Researcher: The target is general secretion pathway protein A from Pseudomonas: MAAAAKPAAGSNWYSSQAPGHYVVQILGTSSEATAQAYIAEQGGEYRYFKKTLQGKPLYVITYGNFPDRAAALAAIKVLPAKVQAGKPWPRTVASVQQELGASR

The starting antibody Fv, with its heavy chain (HC) and light chain (LC) each numbered sequentially, is: VH: QVQLVQSGAEVKKPGASVKVSCKASGYTFTYYYINWMRQAPGQGLEWMGWIYPLTGFATYADKFQGRVTFTLDTSISTAYMELSRLRSDDTAVYYCARDMMDDGYPSAIDIWGQGTLVTVSS VL: DVVMTQSPLSLPVTLGQPASISCRSSQSVVNNYGKTQLHWYLQKPGQSPQLLIYEVSNRFSGVPDRFSGSGSGTDFTLKISRVEAEDVGVYYCMQNSQGPATFGQGTKLEIK

This is the structural model for those sequences.
Amino acid sequence: MAAAAKPAAGSNWYSSQAPGHYVVQILGTSSEATAQAYIAEQGGEYRYFKKTLQGKPLYVITYGNFPDRAAALAAIKVLPAKVQAGKPWPRTVASVQQELGASR
Amino acid sequence: QVQLVQSGAEVKKPGASVKVSCKASGYTFTYYYINWMRQAPGQGLEWMGWIYPLTGFATYADKFQGRVTFTLDTSISTAYMELSRLRSDDTAVYYCARDMMDDGYPSAIDIWGQGTLVTVSS
Amino acid sequence: DVVMTQSPLSLPVTLGQPASISCRSSQSVVNNYGKTQLHWYLQKPGQSPQLLIYEVSNRFSGVPDRFSGSGSGTDFTLKISRVEAEDVGVYYCMQNSQGPATFGQGTKLEIK
Repeated sequence: MAAAAKPAAGSNWYSSQAPGHYVVQILGTSSEATAQAYIAEQGGEYRYFKKTLQGKPLYVITYGNFPDRAAALAAIKVLPAKVQAGKPWPRTVASVQQELGASR
Repeated sequence: QVQLVQSGAEVKKPGASVKVSCKASGYTFTYYYINWMRQAPGQGLEWMGWIYPLTGFATYADKFQGRVTFTLDTSISTAYMELSRLRSDDTAVYYCARDMMDDGYPSAIDIWGQGTLVTVSS
Repeated sequence: DVVMTQSPLSLPVTLGQPASISCRSSQSVVNNYGKTQLHWYLQKPGQSPQLLIYEVSNRFSGVPDRFSGSGSGTDFTLKISRVEAEDVGVYYCMQNSQGPATFGQGTKLEIK
């Protein structure tokens, strides 16, 4: 039973990553279609997750998985200029897992 | 301990350029965005743009695009702002300042340099 | 660009009395990370601006608890519960949610 599905939020991926690692947060959008289009256009190491902000969905796009903050910061340097202009920043996988509601 | 120290006051003629330095200490220079603001005498604050020391990527406010350039010397933890084709209404105190990182993301501007007065007069 | 409008622009206050400063943004100041990037600064006479309140309501380290921030949507308020002599200066709200960062016009607080 396989429908041709649109890319879904990657909450399982984030839950399976080491909590002490880092991802680079790229942007958030209220539109899942926008997040899916962004990932399809960029490809590669981009993923997104859903969180709730004041009762409304927010779709957060991240890049990569890095063993420490310094590696995540260095990865920003090699991102396309359009992505860098959005002021991306590193955050821990643990912080994403907490926003997804994973229990510790 | 965390501080930004700027170069001294400058007096310039219209048409000249000025380059203001901003030396960081007490923190890892490449981890924080550097903003530039100015304040004309008796006036409010105006944001000019930011540069990210890790990448050298810079963004400028539209008003200054084409006249301002942000540069870096990361070996001495120093940012520079150069404003060209000066005119009398560029007379202001120029500030560098960094973003704070709250929960790992850039947030408010928390640490400001002491300011550099640039006077443009004929 | 997001226009930040402060009210009042001049605020004479008697020592020990409360003060309130309003800031209105022309559009949402919630950034792409879901954070409300509305901040308050004080510029004392002859000094650089200093951060008081970040992200609407969080006091920056070392800021006295007589300062508080509140607001939602596009309307924000800074309150000083009991004005002291060292509170004299110009207060600015600022947003850096997306695009160009912008400041309000400033509110000059003076002791009358």

Modeller: All structures and changes in binding here are predictions, not measurements.

Researcher: Would the HC T55E mutant bind the target less well than the starting design?

Modeller: Yes, it is predicted to bind less well, so the start stands. In CDR-H2, Thr55 rests against the target's Ile76 and Lys77 and hydrogen-bonds to its Gln84. The mutant cannot be placed reliably, but a longer, charged glutamate probably fits this partly nonpolar spot poorly.

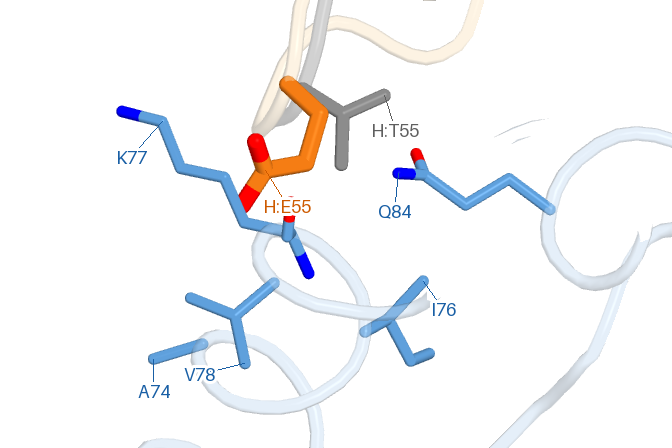
HC T55E overlaid on the earlier design's pose, with the old side chain gray, the new one orange, and target residues including Ile76, Lys77 and Gln84 blue. Each close-up shows one of several predicted models, with close polar atoms joined by dashes; the text goes by what most predictions agree on, which may be fewer bonds.

Researcher: Does the HC L54Y mutant retain less affinity than the starting design?

Modeller: No, its predicted affinity is far higher, and it becomes the best design so far. In CDR-H2, Leu54 touches only Leu73 on a target helix. Tyrosine keeps that contact, reaches target Ala74 and hydrogen-bonds to the backbone of target Ala70, while HC Tyr52 also settles against Leu73. The ring likely covers more of the helix, with its hydroxyl as an anchor.

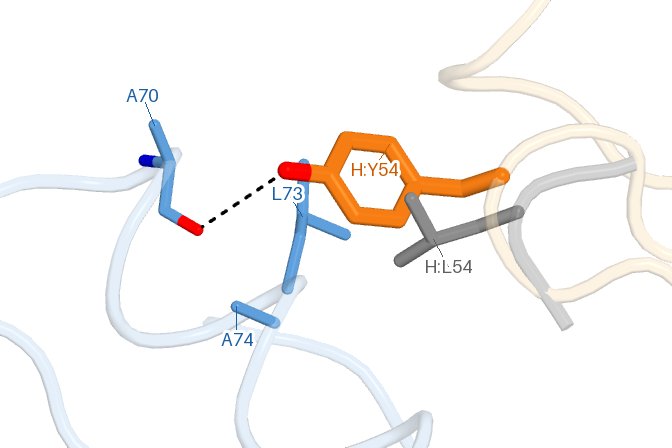
HC L54Y with target Ala70, Leu73 and Ala74.

Researcher: Characterise the binding outcome of HC F57T with LC Y33L.

Modeller: Predicted binding is greatly impaired, and neither edit is kept. HC Phe57 lies on the target's helical Ala81, Gln84 and Ala85, and LC Tyr33 on its strand residues Leu27 and Trp89. No dependable pose emerges with both rings gone, and the pair does not separate their costs.

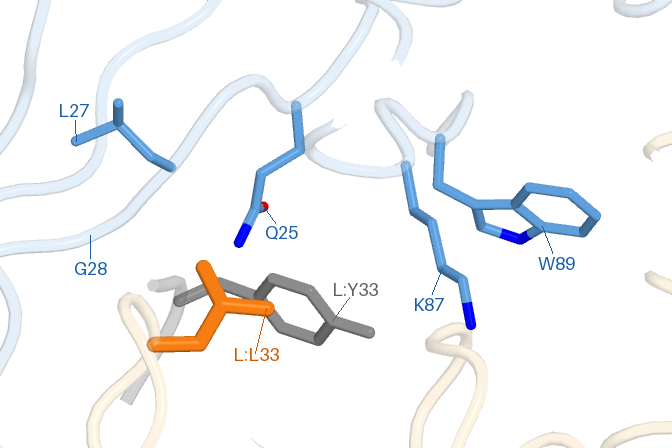
LC Y33L with target Gln25, Leu27 and Trp89.

Researcher: Where does HC W50D with HC P106V land relative to the best design so far?

Modeller: Far below it in the predictions, so both are dropped. HC Trp50 meets target Ala85 and Lys87, while HC Pro106 meets target Lys87 and Trp89. The mutant's placement is uncertain. Aspartate removes a broad aromatic surface and valine may loosen CDR-H3; either could be responsible.

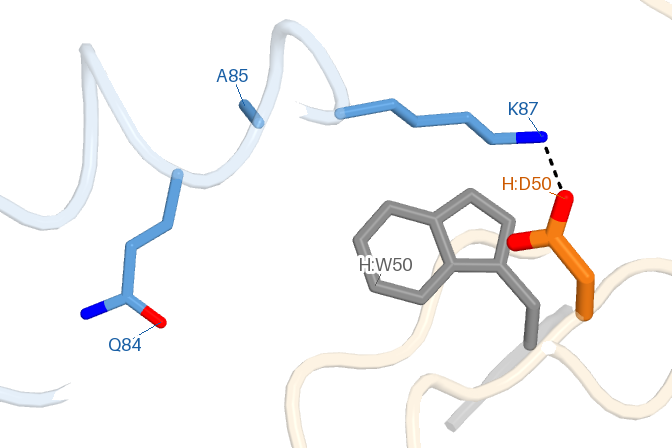
HC W50D with target Gln84, Ala85 and Lys87.

Researcher: Would HC F57S bind less well than the best design so far?

Modeller: Yes, far less well by prediction, and it is set aside. There is no trustworthy structure for the mutant. The target's small Ala81 and Ala85 plausibly leave room for a ring to lie against the helix, a surface that little, polar serine cannot cover.

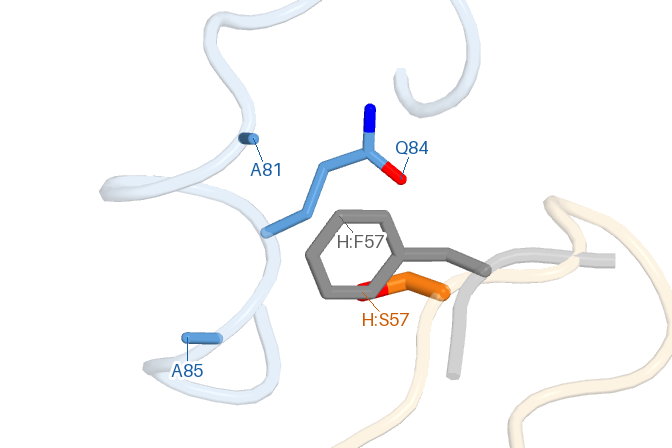
HC F57S with target Ala81, Gln84 and Ala85.

Researcher: Does HC Y32H retain less affinity than the best design so far?

Modeller: No, it is predicted to hold more, and His32 is carried forward. Neither residue at this CDR-H1 position touches the target consistently, and elsewhere LC Tyr33 loses its contact with target Leu27. The contacts do not explain the gain.

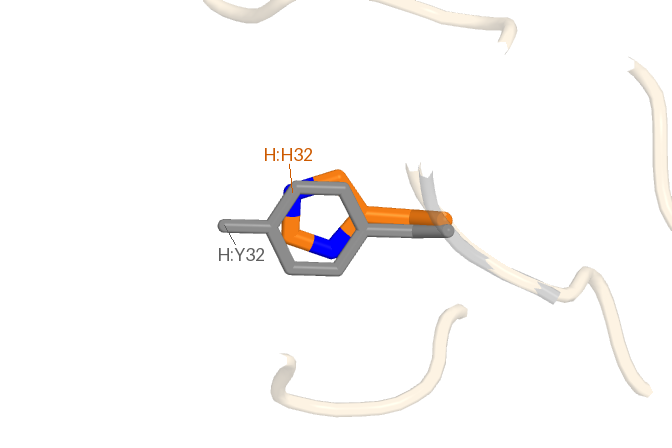
HC Y32H, with no target residue near enough to be drawn.

Researcher: Characterise the binding outcome of HC Y105W.

Modeller: Modelled binding is impaired, so Tyr105 stays. This CDR-H3 tyrosine leans on target Trp89, whereas tryptophan meets target Gln25, and HC Met101 picks up a contact with Trp89. The larger ring seems to trade useful aromatic packing for a poorer arrangement.

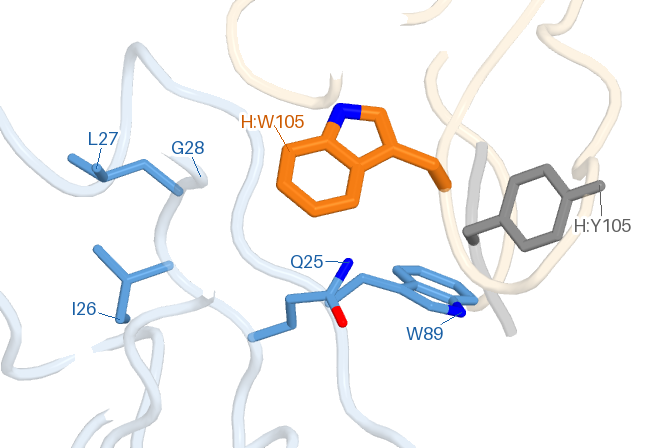
HC Y105W with target Gln25, Leu27 and Trp89.

Researcher: Where does HC Y54L with LC N32R land relative to the best design so far?

Modeller: It is computed to fall far below, and neither edit stays. HC Tyr54 gives up its ring and hydroxyl. In CDR-L1, Asn32 sits against target Leu27 and makes a backbone-to-backbone hydrogen bond with target Gly28. The new contacts are unresolved, as is arginine's share of the loss.

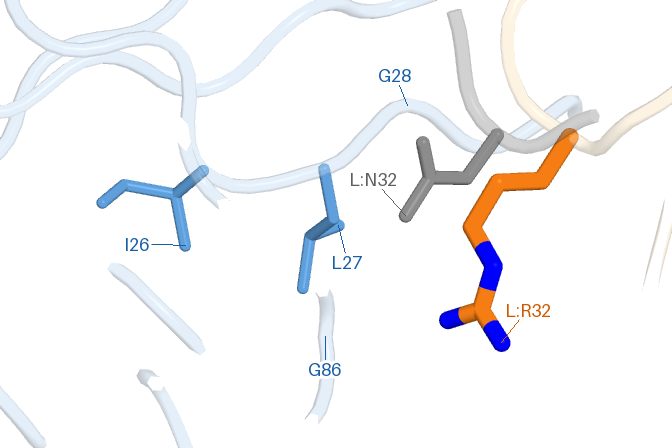
LC N32R with target Ile26, Leu27 and Gly28.

Researcher: Would HC Y54L alone bind less well than the best design so far?

Modeller: Yes, predicted binding is far weaker, so Tyr54 remains. Leucine still touches target Leu73 but loses target Ala74 and the hydrogen bond to Ala70. This edit could therefore account for the previous mutant's drop by itself, though that does not show LC Arg32 is harmless.

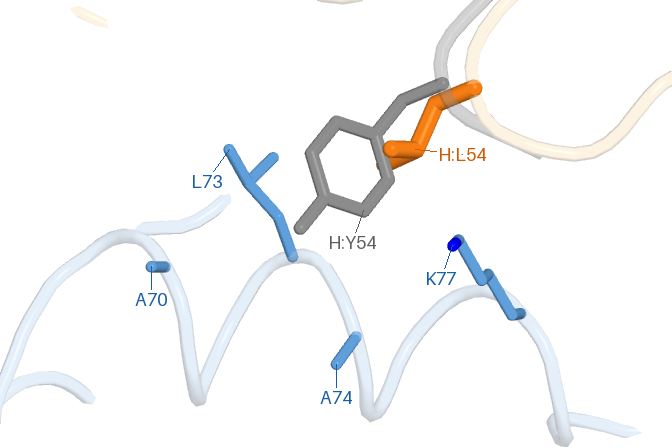
HC Y54L with target Ala70, Leu73 and Ala74.

Researcher: Does HC F57V with LC N32S retain less affinity than the best design so far?

Modeller: Yes, it is expected to retain far less, and both are discarded. Valine shrinks the side chain facing target Ala81, Gln84 and Ala85, and serine shortens the one beside target Leu27. Lost packing is plausible, but no clear binding mode emerges and neither edit can be singled out.

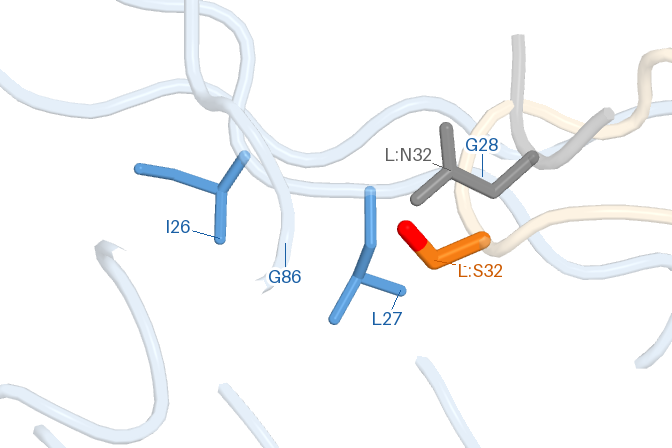
LC N32S with target Ile26, Leu27 and Gly28.

Researcher: Characterise the binding outcome of HC Y52N with HC Y54L.

Modeller: Predicted binding is impaired, and the pair is not kept. HC Tyr52 rests on target Leu73, while asparagine only grazes target Ile76. HC Leu54 meets target Leu73 and Lys77 without tyrosine's bond to Ala70, and HC Asp103 gains a hydrogen bond to target Thr92. The loss is smaller than with Y54L alone, suggesting that Asn52 partly compensates here.

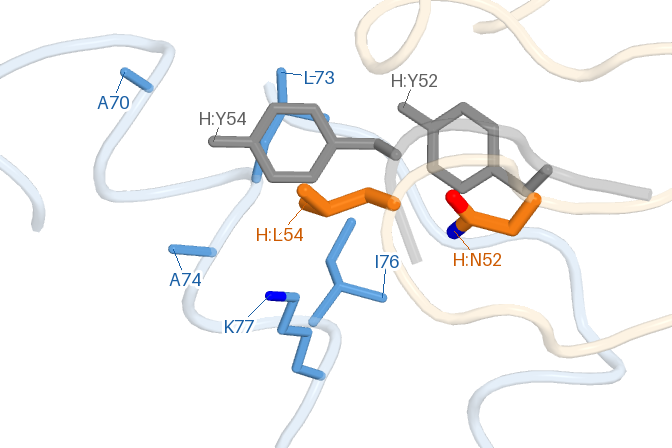
HC Y54L and HC Y52N with target Ala70, Leu73, Ile76 and Lys77.

Researcher: Where does HC Y31W land relative to the best design so far?

Modeller: Below it in predicted binding, so Tyr31 stays. This CDR-H1 tyrosine spans the target's Arg69 and Leu73, while tryptophan keeps only Arg69. The bulkier ring apparently cannot lie across both turns of the helix.

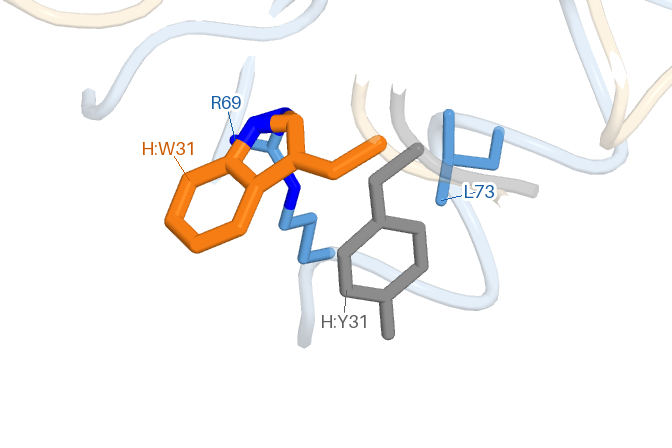
HC Y31W with target Arg69 and Leu73.

Researcher: Would HC Y52N with LC Y33F bind less well than the best design so far?

Modeller: No, it is predicted to bind better, and both edits are carried forward. LC Tyr33 touches only target Trp89 at this stage, whereas phenylalanine nestles against the target's Gln25, Leu27, Gly28 and Val60. HC Asn52 again gives up target Leu73 and brushes Ile76. HC Met101 gains target Trp89, and LC Asn32 swaps its hydrogen bond with target Gly28 for packing. Losing the hydroxyl may let the LC ring settle on a largely nonpolar strand surface, but the credit belongs to the pair.

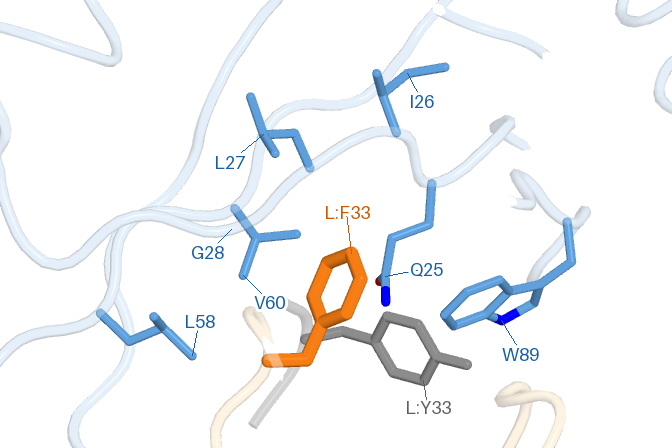
LC Y33F with target Gln25, Leu27, Gly28, Val60 and Trp89.

Researcher: Does HC T30S with HC Y33R retain less affinity than the best design so far?

Modeller: Yes, far less in the prediction, and both are dropped. In CDR-H1, Thr30 only skims target Leu73, while Tyr33 lies along target Lys87 and hydrogen-bonds to the backbone of target Pro88. The mutant has no reliable pose. I suspect arginine, which removes the ring and puts positive charge near a lysine, but its effect is not isolated.

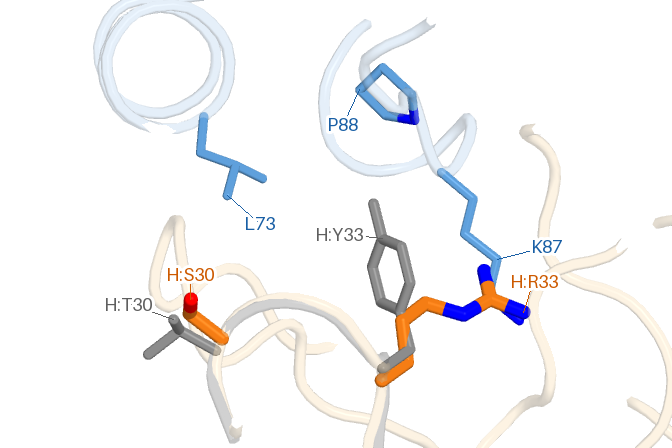
HC Y33R and HC T30S overlaid on the earlier design's pose, with target Leu73, Lys87 and Pro88.

Researcher: Characterise the binding outcome of HC F57V alone.

Modeller: Computed binding is severely impaired, so Phe57 stays. Valine touches target Lys77 and Gln84 but misses Ala81 and Ala85. Elsewhere, HC Tyr31 loses target Leu73, HC Tyr54 its bond to target Ala70, and LC Asn32 its contact with target Gly28, although HC Tyr105 gains a hydrogen bond to target Arg91. Together with the serine result, this suggests the ring helps seat the whole interface.

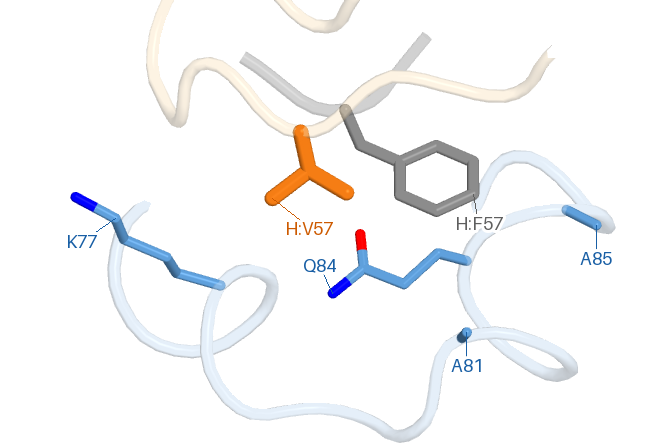
HC F57V with target Lys77, Ala81, Gln84 and Ala85.

Researcher: Where does HC N52D with LC F33M land relative to the best design so far?

Modeller: Far below it as modelled, and neither is adopted. Aspartate adds a charge where HC Asn52 grazes target Ile76, and flexible methionine replaces the flat ring on target Gln25, Leu27, Gly28 and Val60. Either could hurt, and the new contacts cannot be assigned with confidence.

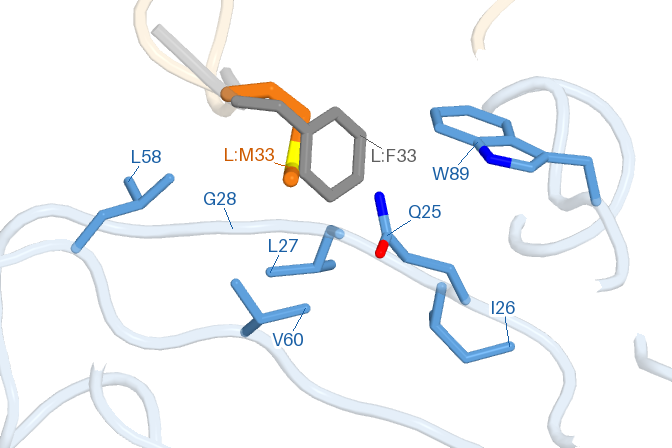
LC F33M with target Gln25, Leu27, Gly28 and Val60.

Researcher: Would HC D102R with LC G99D bind less well than the best design so far?

Modeller: No, it is expected to bind better, and both are kept. Neither original residue has a lasting target contact. Arg102 in CDR-H3 just reaches target Trp89 and Pro90, and Asp99 in CDR-L3 just reaches target Lys87. HC Asp103 gains a hydrogen bond to the backbone of target Thr92, while HC Asp99 loses its salt bridge to Lys87. These mixed changes do not clearly explain the gain or tie it to either edit.

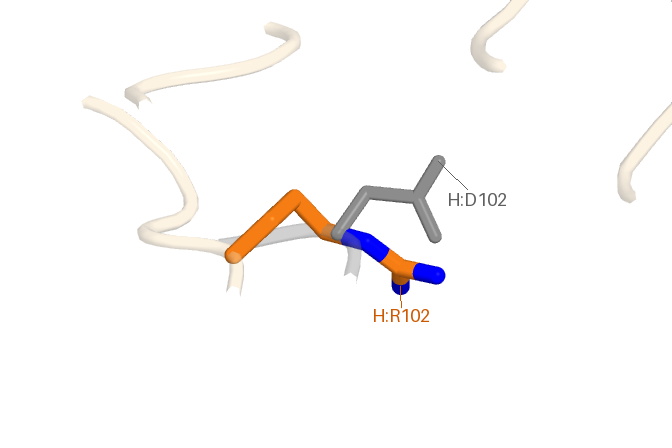
HC D102R, with no target residue close enough to be drawn.

Researcher: Which design is best overall?

Modeller: That last mutant, which carries HC Y32H, Y52N, L54Y and D102R with LC Y33F and G99D. It is predicted to bind far better than the start, with a confidently modelled interface. Its sequence is: VH: QVQLVQSGAEVKKPGASVKVSCKASGYTFTYHYINWMRQAPGQGLEWMGWINPYTGFATYADKFQGRVTFTLDTSISTAYMELSRLRSDDTAVYYCARDMMRDGYPSAIDIWGQGTLVTVSS VL: DVVMTQSPLSLPVTLGQPASISCRSSQSVVNNFGKTQLHWYLQKPGQSPQLLIYEVSNRFSGVPDRFSGSGSGTDFTLKISRVEAEDVGVYYCMQNSQDPATFGQGTKLEIK

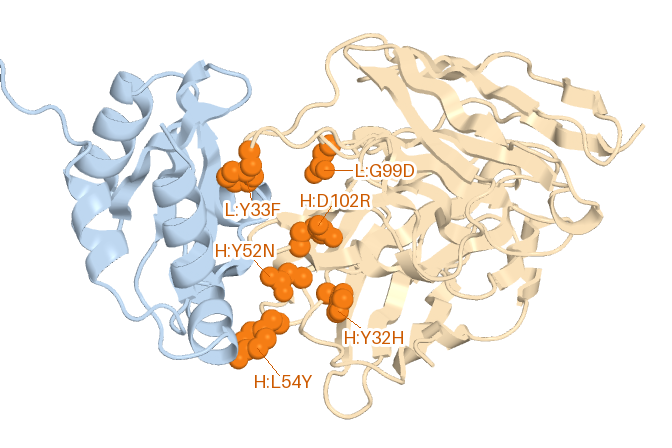
The whole final complex, with the target pale blue, the binder pale orange and side chains that differ from the start as orange spheres.

Researcher: What does this target want from a binder?

Modeller: The predictions favor aromatic rings on its helices. The clearest cases are HC Tyr54, covering target Leu73 and Ala74 while bonding to the Ala70 backbone, and HC Phe57, lying over target Ala81, Gln84 and Ala85. Beside them, HC Tyr31 and the small, hydrogen-bonding HC Thr55 are preferred to the alternatives tried.

HC Tyr33, Trp50 and Pro106 surround target Lys87, and LC Asn32 and Phe33 cover the strand around target Gly28, though these positions change only in paired edits. CDR-H3 adds Met101 against target Trp89, plus hydrogen bonds from Asp103 to target Thr92 and Ser95 and from the Gly104 backbone to target Gln25 and Pro90. HC His32 is favored without a clear structural reason, and HC Asn52, HC Arg102 and LC Asp99 only as parts of pairs. LC Lys35 remains near target Lys51, a possible repulsion that no mutant tests.

The predictions argue against small side chains at HC 57, leucine at HC 54, glutamate at HC 55 and tryptophan at HC 31 or 105. A ring's fit to its patch appears to matter more than its size.